# Stepwise swaps in a minibinder against a tail assembly chaperone

Target, tail assembly chaperone: MATRTATSKSPAAQAPDDKPFDFNLDAVKAEVESTPFRVHWNGRRFTFKHMQDLDSWELLAAADSGEANAVMGSLRLALGDEWEEFRKVPMPQYKLMPLFKAYQAHCGMDSGESSASSDS

Starting binder: SVSRKLYFLFQVIMAVGILFMELRMIDDDDKEGKQKAIEEAIKNMEKLAKKVGDEKFVKKIAKVLLNNSDPDKAEKKVRKIRKKYLKKLLQ

Backbone model:
């Protein structure tokens, strides 16, 4: 079982497959460090997944209905299980627009660069 | 790399979507405010494009945004451009 010593597979509960393959997708890692985006809203902290960690299929499907639909879909996908709690309190538009801009700015292309300035 | 360009595409989708939502909130007679929002979004996308070397794609989107004051019409044109970019990316 030499392939088990590689440990390149994801930590899922599934038993690793040791058959030959042409490409190990599980070994592919993000080139940029992905830190979650943490938002204080309604007295608690909510955690958004970094945009590069969102389901690409869901984002592309949402974008077929327009870019604004993709923006709204990204919030739901980023919050995951916290989405329903996040939306319980009415969100005024003057807060929603800066939230979208801050989320996108946090994620950027090279999220490490200038991240300290965006936190201030 | 193709993975960086796919993520870049998602960032462009986000930037354009945020702009279109913002444009619908700005008064129709506030043309200066609308122009400023468009220019800010283009600047943001140009910074992203520089990191992946695809400035031409963003220039096409910028032309649509600058030449179309109707957000619905601009959104349809942008959608065509990014779908073509995605097709090239996946070939």
């Amino acid at each position: 079982m030499a392939t088990r010593t590689a440990t390149s597979k994801s930590p899922a509960a599934q038993a690793p497959d040791d058959k030959p393959f042409d490409f190990n997708l599980d070994a592919v890692k993000a080139e940029v460090e992905s830190t979650p985006f943490r938002v204080h809203w309604n007295g608690r902290r909510f955690t958004f997944k970094h945009m590069q960690d969102l389901d690409s299929w869901e984002l592309l499907a949402a974008a077929d209905s327009g870019e604004a639909n993709a923006v709204m879909g990204s919030l739901r996908l980023a919050l995951g299980d916290e989405w329903e709690e996040f939306r319980k309190v009415p969100m005024p538009q003057y807060k929603l627009m800066p939230l979208f801009k801050a989320y996108q700015a946090h994620c950027g292309m090279d999220s490490g660069e200038s991240s300290a300035s965006s936190d201030s | 790399s193709v993975s960086r360009k796919l993520y870049f595409l998602f960032q462009v989708i986000m930037a354009v979507g945020i702009l279109f939502m913002e444009l619908r909130m700005i008064d129709d007679d506030d043309k200066e405010g609308k122009q400023k929002a468009i220019e800010e979004a283009i600047k943001n996308m140009e910074k992203l494009a520089k990191k992946v070397g695809d400035e031409k794609f963003v220039k096409k989107i910028a032309k649509v945004l600058l030449n179309n004051s109707d957000p619905d019409k601009a959104e349809k044109k942008v959608r065509k451009i990014r779908k073509k970019y995605l097709k090239k990316l996946l070939q």

All structures were computer models, and all effects on binding were predicted from them rather than measured.

## Step 1

R4Y/I18W/M25S/R82N was worth a look, because it impaired predicted binding. On binder helix 1, Tyr4 settled against target Glu31 and Val32, Trp18 traded target Val71 and Lys101 for Leu96 and Met97, and little Ser25 gave up most of methionine's packing. On helix 4, Asn82 replaced a salt bridge to target Glu67 with a hydrogen bond. No single swap could be blamed, and the starting design remained the template.

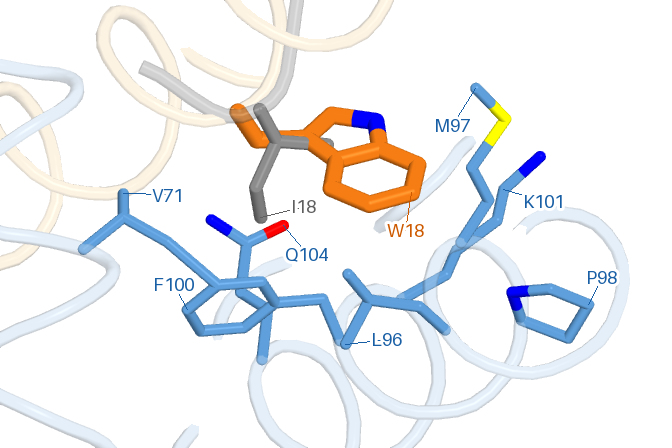
I18W near target Val71, Met97 and Phe100, with the old side chain gray, the new one orange and target residues blue. Here and below, any dashes link polar atoms that lie close in one sampled model; a bond that most other predictions lack is treated as absent in the text.

## Step 2

What happened with M14F/A37V was that predicted binding went up. Binder Phe14, on helix 1, kept methionine's contacts with target Met51, Val71 and Ser74 and added Leu59 and Tyr103. The broad ring probably filled this largely hydrophobic pocket better. Binder position 37, on helix 2, had no lasting target contact either way, though its effect was not isolated. Both swaps entered the template.

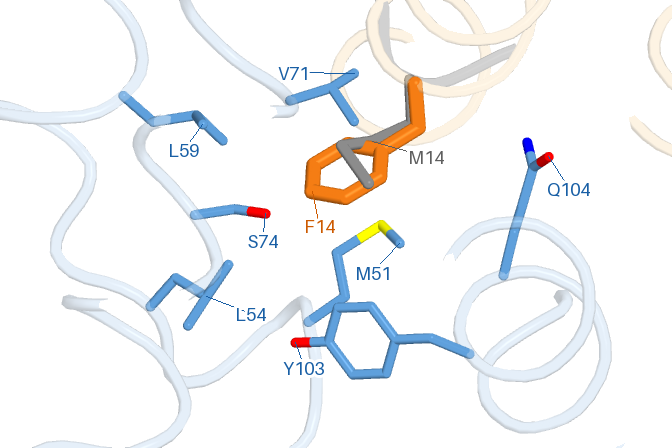
M14F among target Met51, Leu59, Val71 and Tyr103.

## Step 3

Flagging I18W/K83N: probably far looser than the template. Binder Ile18 had rested on target Val71, Phe100 and Lys101, while Lys83 on helix 4 had paired with target Asp64. Tryptophan's bulk and the lost charge were both suspects, but the variant could not be placed reliably on the target. The template stood.

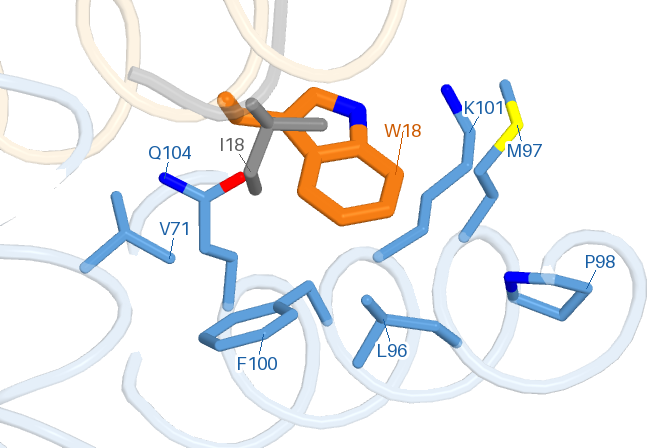
I18W beside target Val71, Phe100 and Lys101.

## Step 4

M21F/M25D merited a look, as it weakened binding in the model. On helix 1, binder Phe21 gained target Ala68 but lost Phe100. Asp25 only grazed target Gln93, where methionine had lain against both Gln93 and Met97. A short, charged side chain seemed a poor substitute for that nonpolar cover. Neither swap was kept.

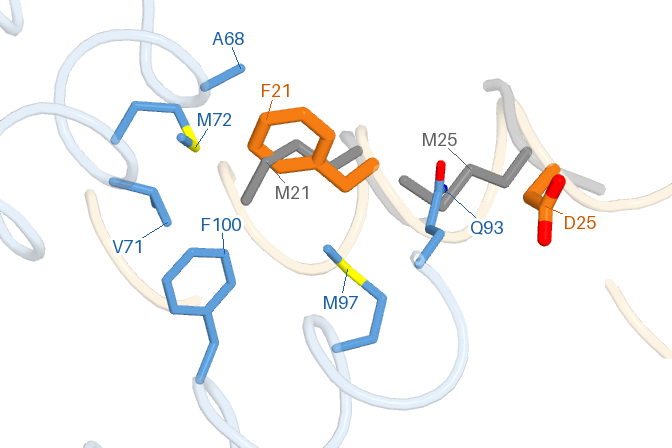
M21F/M25D with target Ala68, Gln93, Met97 and Phe100.

## Step 5

With F8Y/N44A, computed binding went down. Binder Tyr8, on helix 1, lost phenylalanine's contact with target Met109. Ala44, on helix 2, could not make asparagine's hydrogen bond to target Gln104, and binder Gln11 lost its side-chain bond to that residue too. Both swaps thus removed a contact without supplying another, and both were dropped.

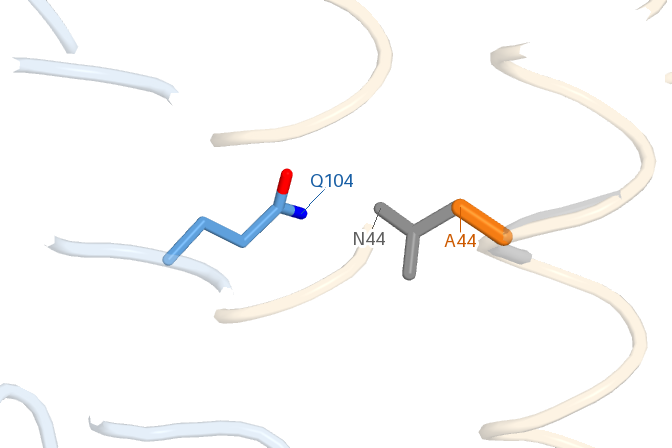
N44A next to target Gln104.

## Step 6

Flagging Q11E/M21F: likely much looser than the template. On helix 1, binder Gln11 had donated a hydrogen bond to the backbone of target Gly108 and bonded through its side chain to Gln104. Glu11 lost both, consistent with a carboxylate having no hydrogen to donate. Binder Phe21 again exchanged target Phe100 for Ala68. The template was unchanged.

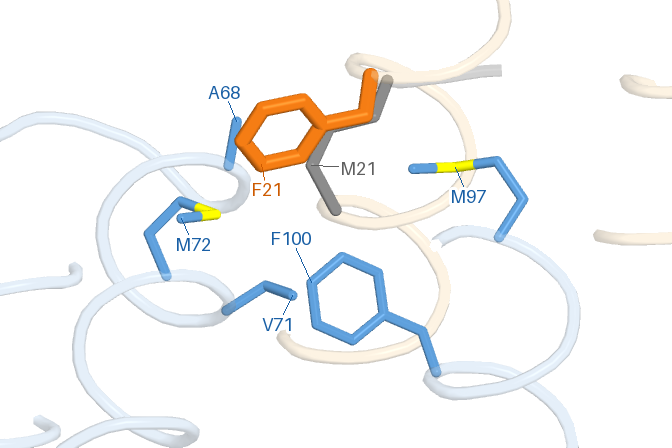
M21F among target Ala68, Val71, Met72 and Phe100.

## Step 7

R4M/A15K deserved a look, since it reduced predicted affinity. On helix 1, binder Met4 left target Met109 for Glu31 and Val32, and Lys15 lay against target Gln104, which alanine had hardly reached. Meanwhile, binder Asn44 lost its hydrogen bond to Gln104, and binder Tyr7 and Gln11 lost theirs to target Gly108. The long lysine may have disturbed this corner. The pair was set aside.

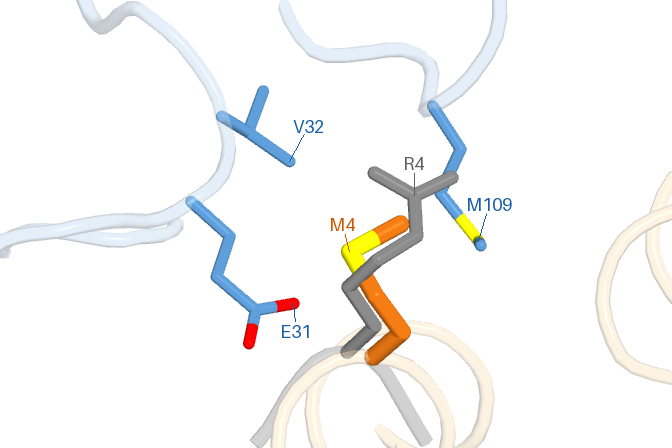
R4M near target Glu31, Val32 and Met109.

## Step 8

What followed F14I/M21F/N44S/R79P was a drop in predicted binding. Binder Ile14 held only target Met51 and Val71, leaving much of the ring's pocket unfilled. Phe21 kept its contacts this time and added target Ala68, while Ser44 lost the bond to target Gln104. Pro79 replaced an arginine that had only skimmed the target, but proline could also have strained helix 4. None advanced.

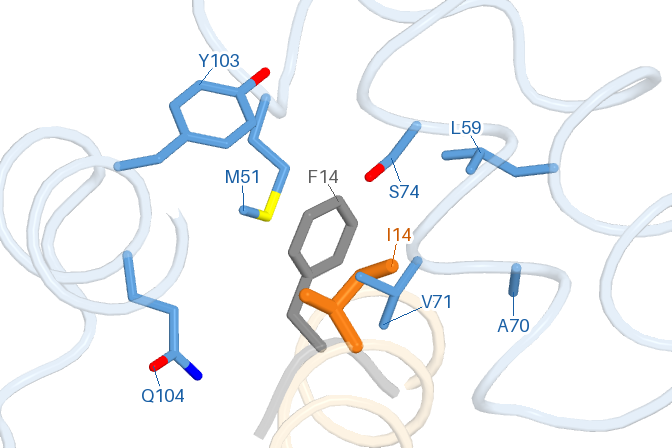
F14I among target Met51, Leu59, Val71 and Tyr103.

## Step 9

Flagging E22N/M25Y/K47F/R79Y: expected to be far looser than the template. On helix 1, the swaps removed binder Glu22's salt bridge to target Lys101 and put a rigid ring where Met25 had met target Gln93 and Met97. Binder Lys47 (helix 2) and Arg79 had made little or no target contact. No trustworthy complex emerged, so the cause stayed open and the template stayed put.

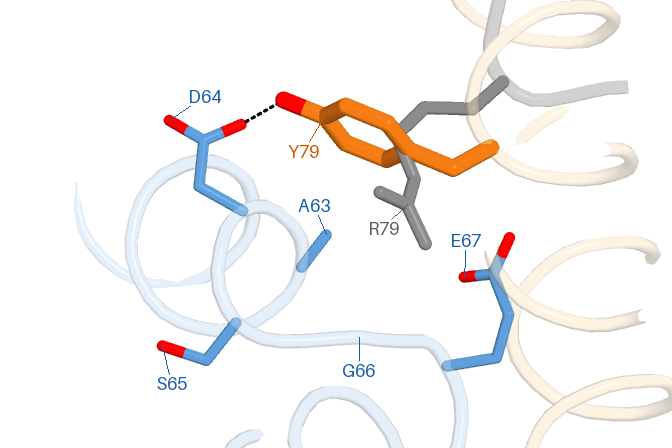
R79Y alongside target Ala63, Asp64, Ser65 and Glu67.

## Step 10

A15V/R82N was worth a look, because it improved predicted binding. Binder Val15 packed against target Gln104, as Phe14 now did too, suggesting that a little extra nonpolar bulk suited this spot. Binder Asn82 gave up arginine's bond to the target Ala63 backbone and its salt bridge to Glu67, hydrogen-bonding to Glu67 instead. R82N had also appeared in step 1, so its own effect was uncertain. Both swaps joined the template.

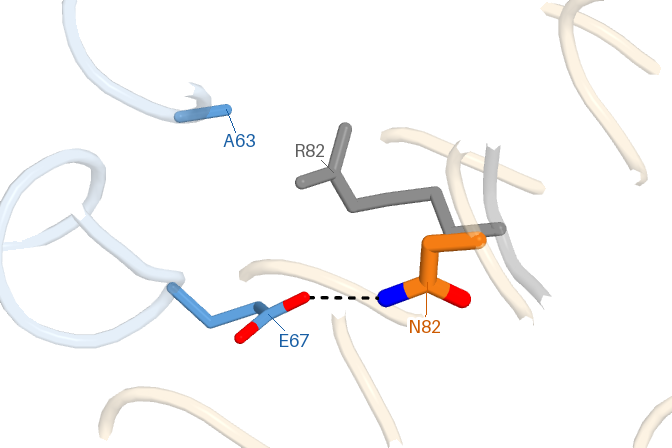
R82N with target Ala63 and Glu67.

## Step 11

With Y7F/E22L, modelled binding fell sharply. On helix 1, binder Phe7 still lay against target Met51, Gln52 and Met109, but without the hydroxyl it lost the hydrogen bonds to the backbone of target Cys107 and Gly108. Binder Leu22 forfeited the salt bridge to target Lys101 and moved to Gln93 and Leu96. Nonpolar packing apparently could not replace these polar anchors. Neither swap was retained.

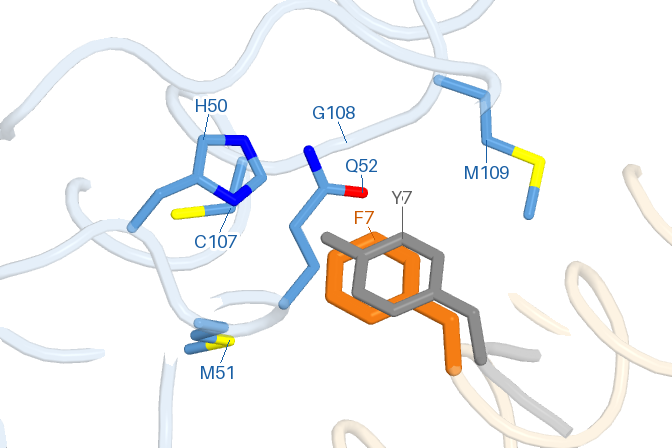
Y7F beside target Met51, Gln52, Cys107 and Gly108.

## Step 12

Flagging I18W/M21I: probably much looser than the template. Binder Trp18 again left target Val71 and Lys101, touching Met97 and Phe100. Branched Ile21 gained target Ala68 but lost Met97 and Phe100, which the longer methionine had reached. Every variant carrying Trp18 had fared worse, hinting at too much bulk, though it never came alone. The template held.

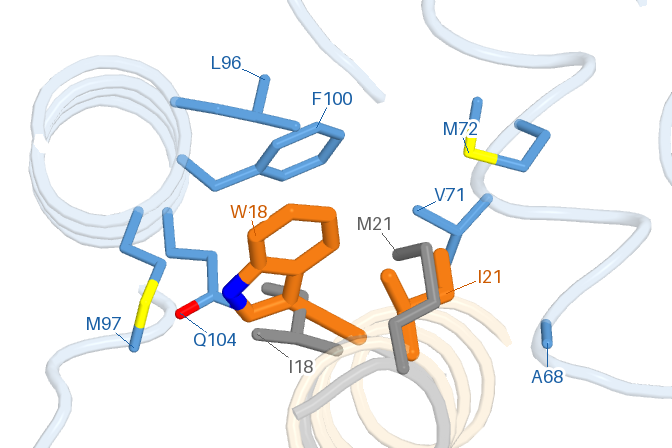
M21I/I18W among target Val71, Met72, Met97 and Phe100.

## Step 13

R4Y/E75G merited a look, as it lowered computed affinity. Binder Tyr4 touched target Met109 just as arginine had. The clearer change was on helix 4, where binder Glu75 had hydrogen-bonded to the backbone of target Glu67 and Ala68, despite the like charge nearby. Glycine lost those bonds, and binder Asn82 also let go of Glu67, which plausibly loosened this edge. The swaps were discarded.

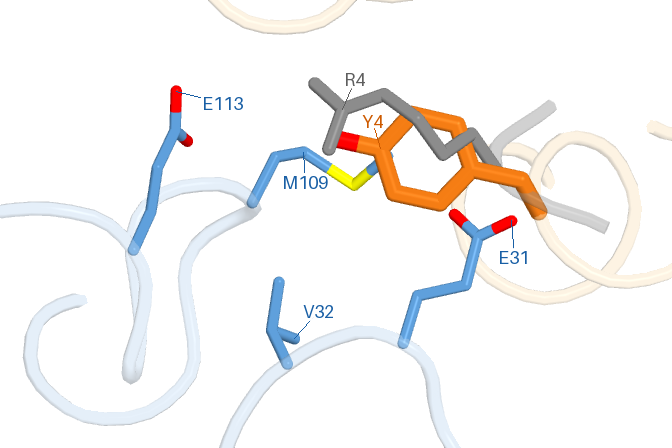
R4Y near target Glu31, Val32 and Met109.

## Step 14

What happened with Y7L/I18Q was that predicted binding dropped steeply. Binder Leu7 lost tyrosine's backbone hydrogen bonds and its packing on target Met51 and Gln52, touching only His50 and Met109. Polar Gln18 bonded to the target Met97 backbone but abandoned Val71, Phe100 and Lys101, a surface seemingly better suited to an aliphatic side chain. Binder Glu22's salt bridge also broke. The template was kept.

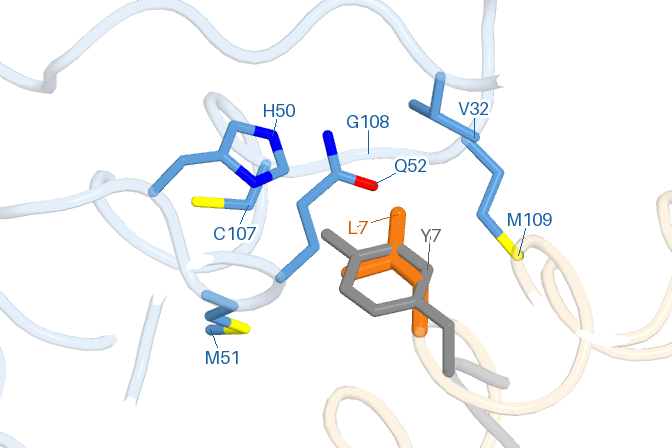
Y7L with target His50, Met51, Gln52 and Met109.

## Step 15

Flagging F14M/E75K: likely far looser than the template. Restoring binder Met14 gave up target Phe100, Tyr103 and Gln104, in keeping with step 2. Binder Lys75 might have been expected to suit target Glu67, yet it made no lasting contact. Accepting hydrogen bonds from the target backbone, which lysine's side chain cannot do, seemed to matter more than matching charge. Both swaps were left behind.

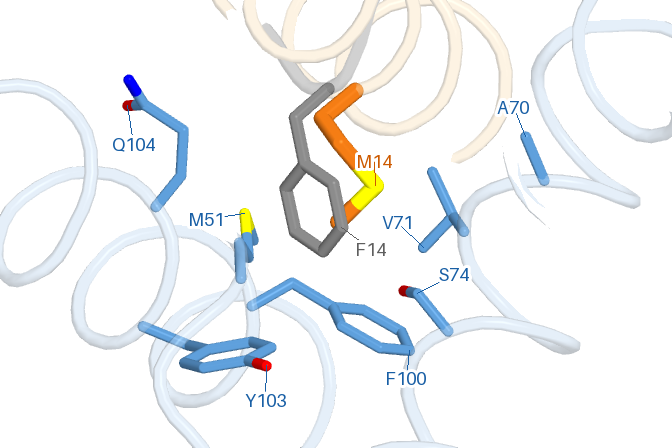
F14M among target Met51, Val71, Phe100 and Tyr103.

## Step 16

V16A/I18V/L19A/N44I deserved a look, since it strengthened predicted binding. On helix 1, the smaller Ala16 still touched target Glu67, Val18 kept target Val71, Phe100 and Lys101, and position 19 stayed off the interface. Binder Ile44 traded the hydrogen bond to target Gln104 for packing on Met109, Asp110 and Ser111, a replacement that alanine and serine had not offered.

Binder Phe14 and Val15 also reached target Met109, and Arg4 paired with target Glu31, while Gln11 lost its bond to Gln104. A nonpolar cluster around Met109 may have driven the gain, though no swap was isolated. All four entered the template.

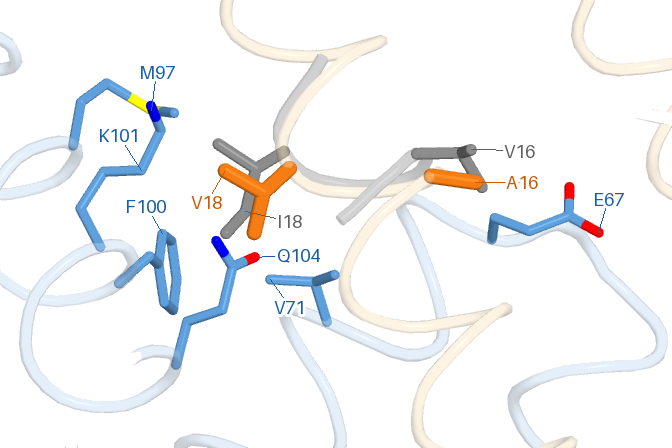
I18V/V16A with target Glu67, Val71, Phe100 and Lys101.

## Step 17

With F14L/V78Y, computed binding went down a long way. Binder Leu14 picked up target Ala70 but lost Tyr103, Gln104 and Met109. On helix 4, binder Tyr78 touched target Glu67, as valine had. Like isoleucine and methionine, leucine covered less of the pocket, suggesting that hydrophobicity was not enough without the ring's size and shape. The template did not change.

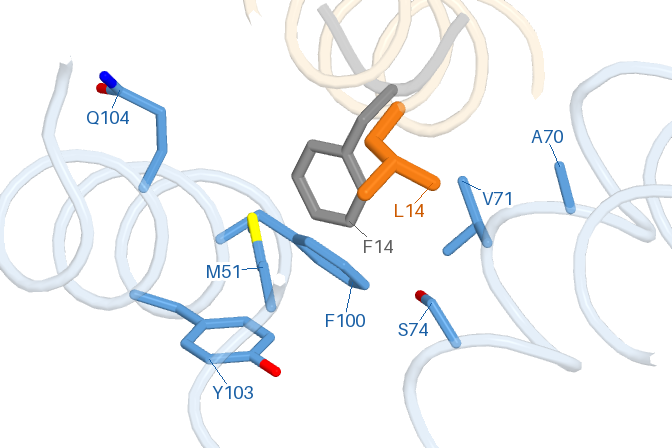
F14L among target Met51, Ala70, Val71 and Tyr103.

## Step 18

Flagging F20Y/E22D: probably looser than the template. On helix 1, binder Tyr20 still lay against target Glu67, and the shorter Asp22 kept both its contact with target Met97 and its salt bridge to Lys101. Only binder Val78's contact with Glu67 disappeared, so the contacts did little to explain the result. Neither swap was adopted.

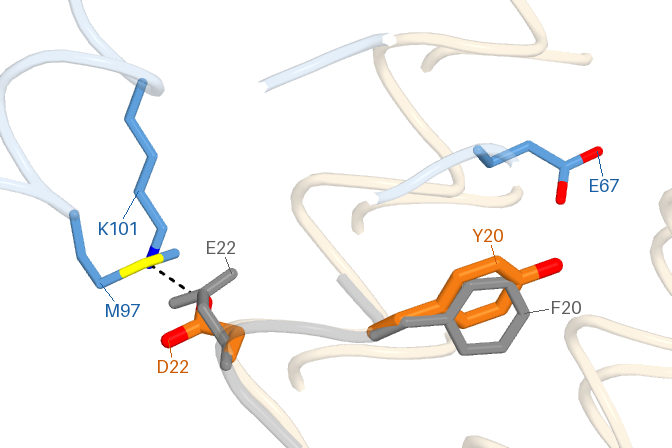
E22D/F20Y beside target Glu67, Met97 and Lys101.

## Step 19

F20R/E22R/E40L/K47R was worth a look, because it severely impaired predicted binding. Binder Phe20 had rested on target Glu67, and Glu22 had paired with target Lys101. On helix 2, Glu40 had hydrogen-bonded to target Ser111, and Lys47 had paired with target Asp110. Arg22 would put like charges together and Leu40 could not make its bond, but without a dependable model of the complex these remained guesses. The template stood.

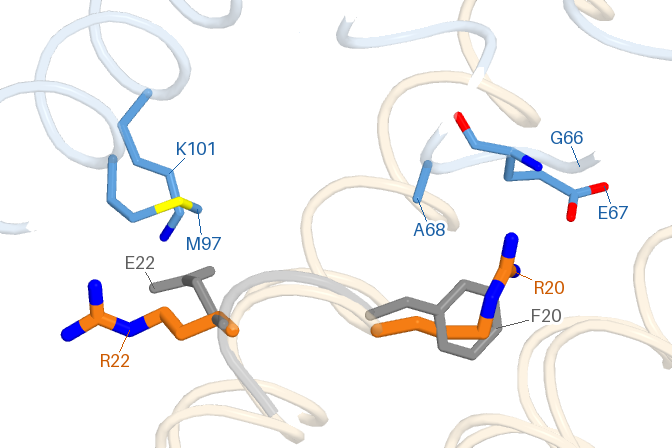
E22R/F20R, with the variant laid onto the earlier design's pose, near target Glu67, Met97 and Lys101.

## The best design

The best design came from step 16 and carried M14F/A15V/V16A/I18V/L19A/A37V/N44I/R82N. It was predicted to bind far better than the start, and its interface was modelled with confidence.

Final binder: SVSRKLYFLFQVIFVAGVAFMELRMIDDDDKEGKQKVIEEAIKIMEKLAKKVGDEKFVKKIAKVLLNNSDPDKAEKKVRKINKKYLKKLLQ

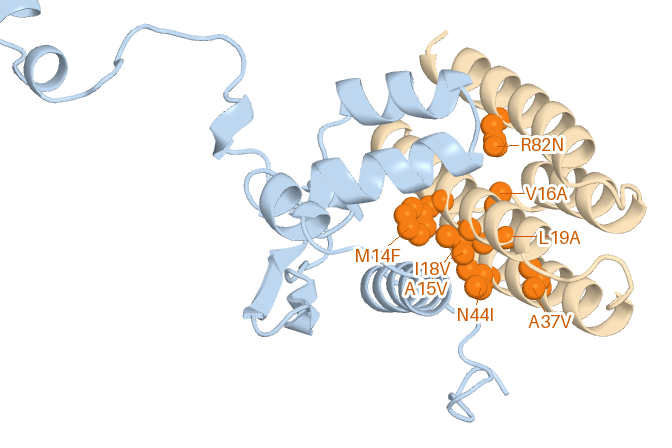
The whole final complex, with the target pale blue, the binder pale orange and side chains that differ from the start as orange spheres.

## What the target wanted

The predictions favored a nonpolar core on binder helix 1: phenylalanine at 14, between target Met51, Val71 and Tyr103; a modest branched side chain at 18, against Val71 and Phe100; and flexible methionines at 21 and 25, reaching Met97. Binder Val15 and Ile44 extended this core to target Met109. Binder Phe10 and Ile13 also packed against the target but were never varied.

Around the core, the models favored binder Tyr7 bonding to the target Cys107 backbone, Glu22 pairing with target Lys101, and Glu75 bonding to the backbone of target Glu67 and Ala68. Binder Arg4, Lys47 and Lys83 added salt bridges to target Glu31, Asp110 and Asp64, respectively.

The predictions argued against non-aromatic residues at binder position 14, tryptophan or glutamine at 18, an acid at 11, tiny side chains at 44, and replacing Tyr7, Met21, Glu22, Met25 or Glu75. Since every swap came with others, these preferences were inferences, best supported where several variants agreed.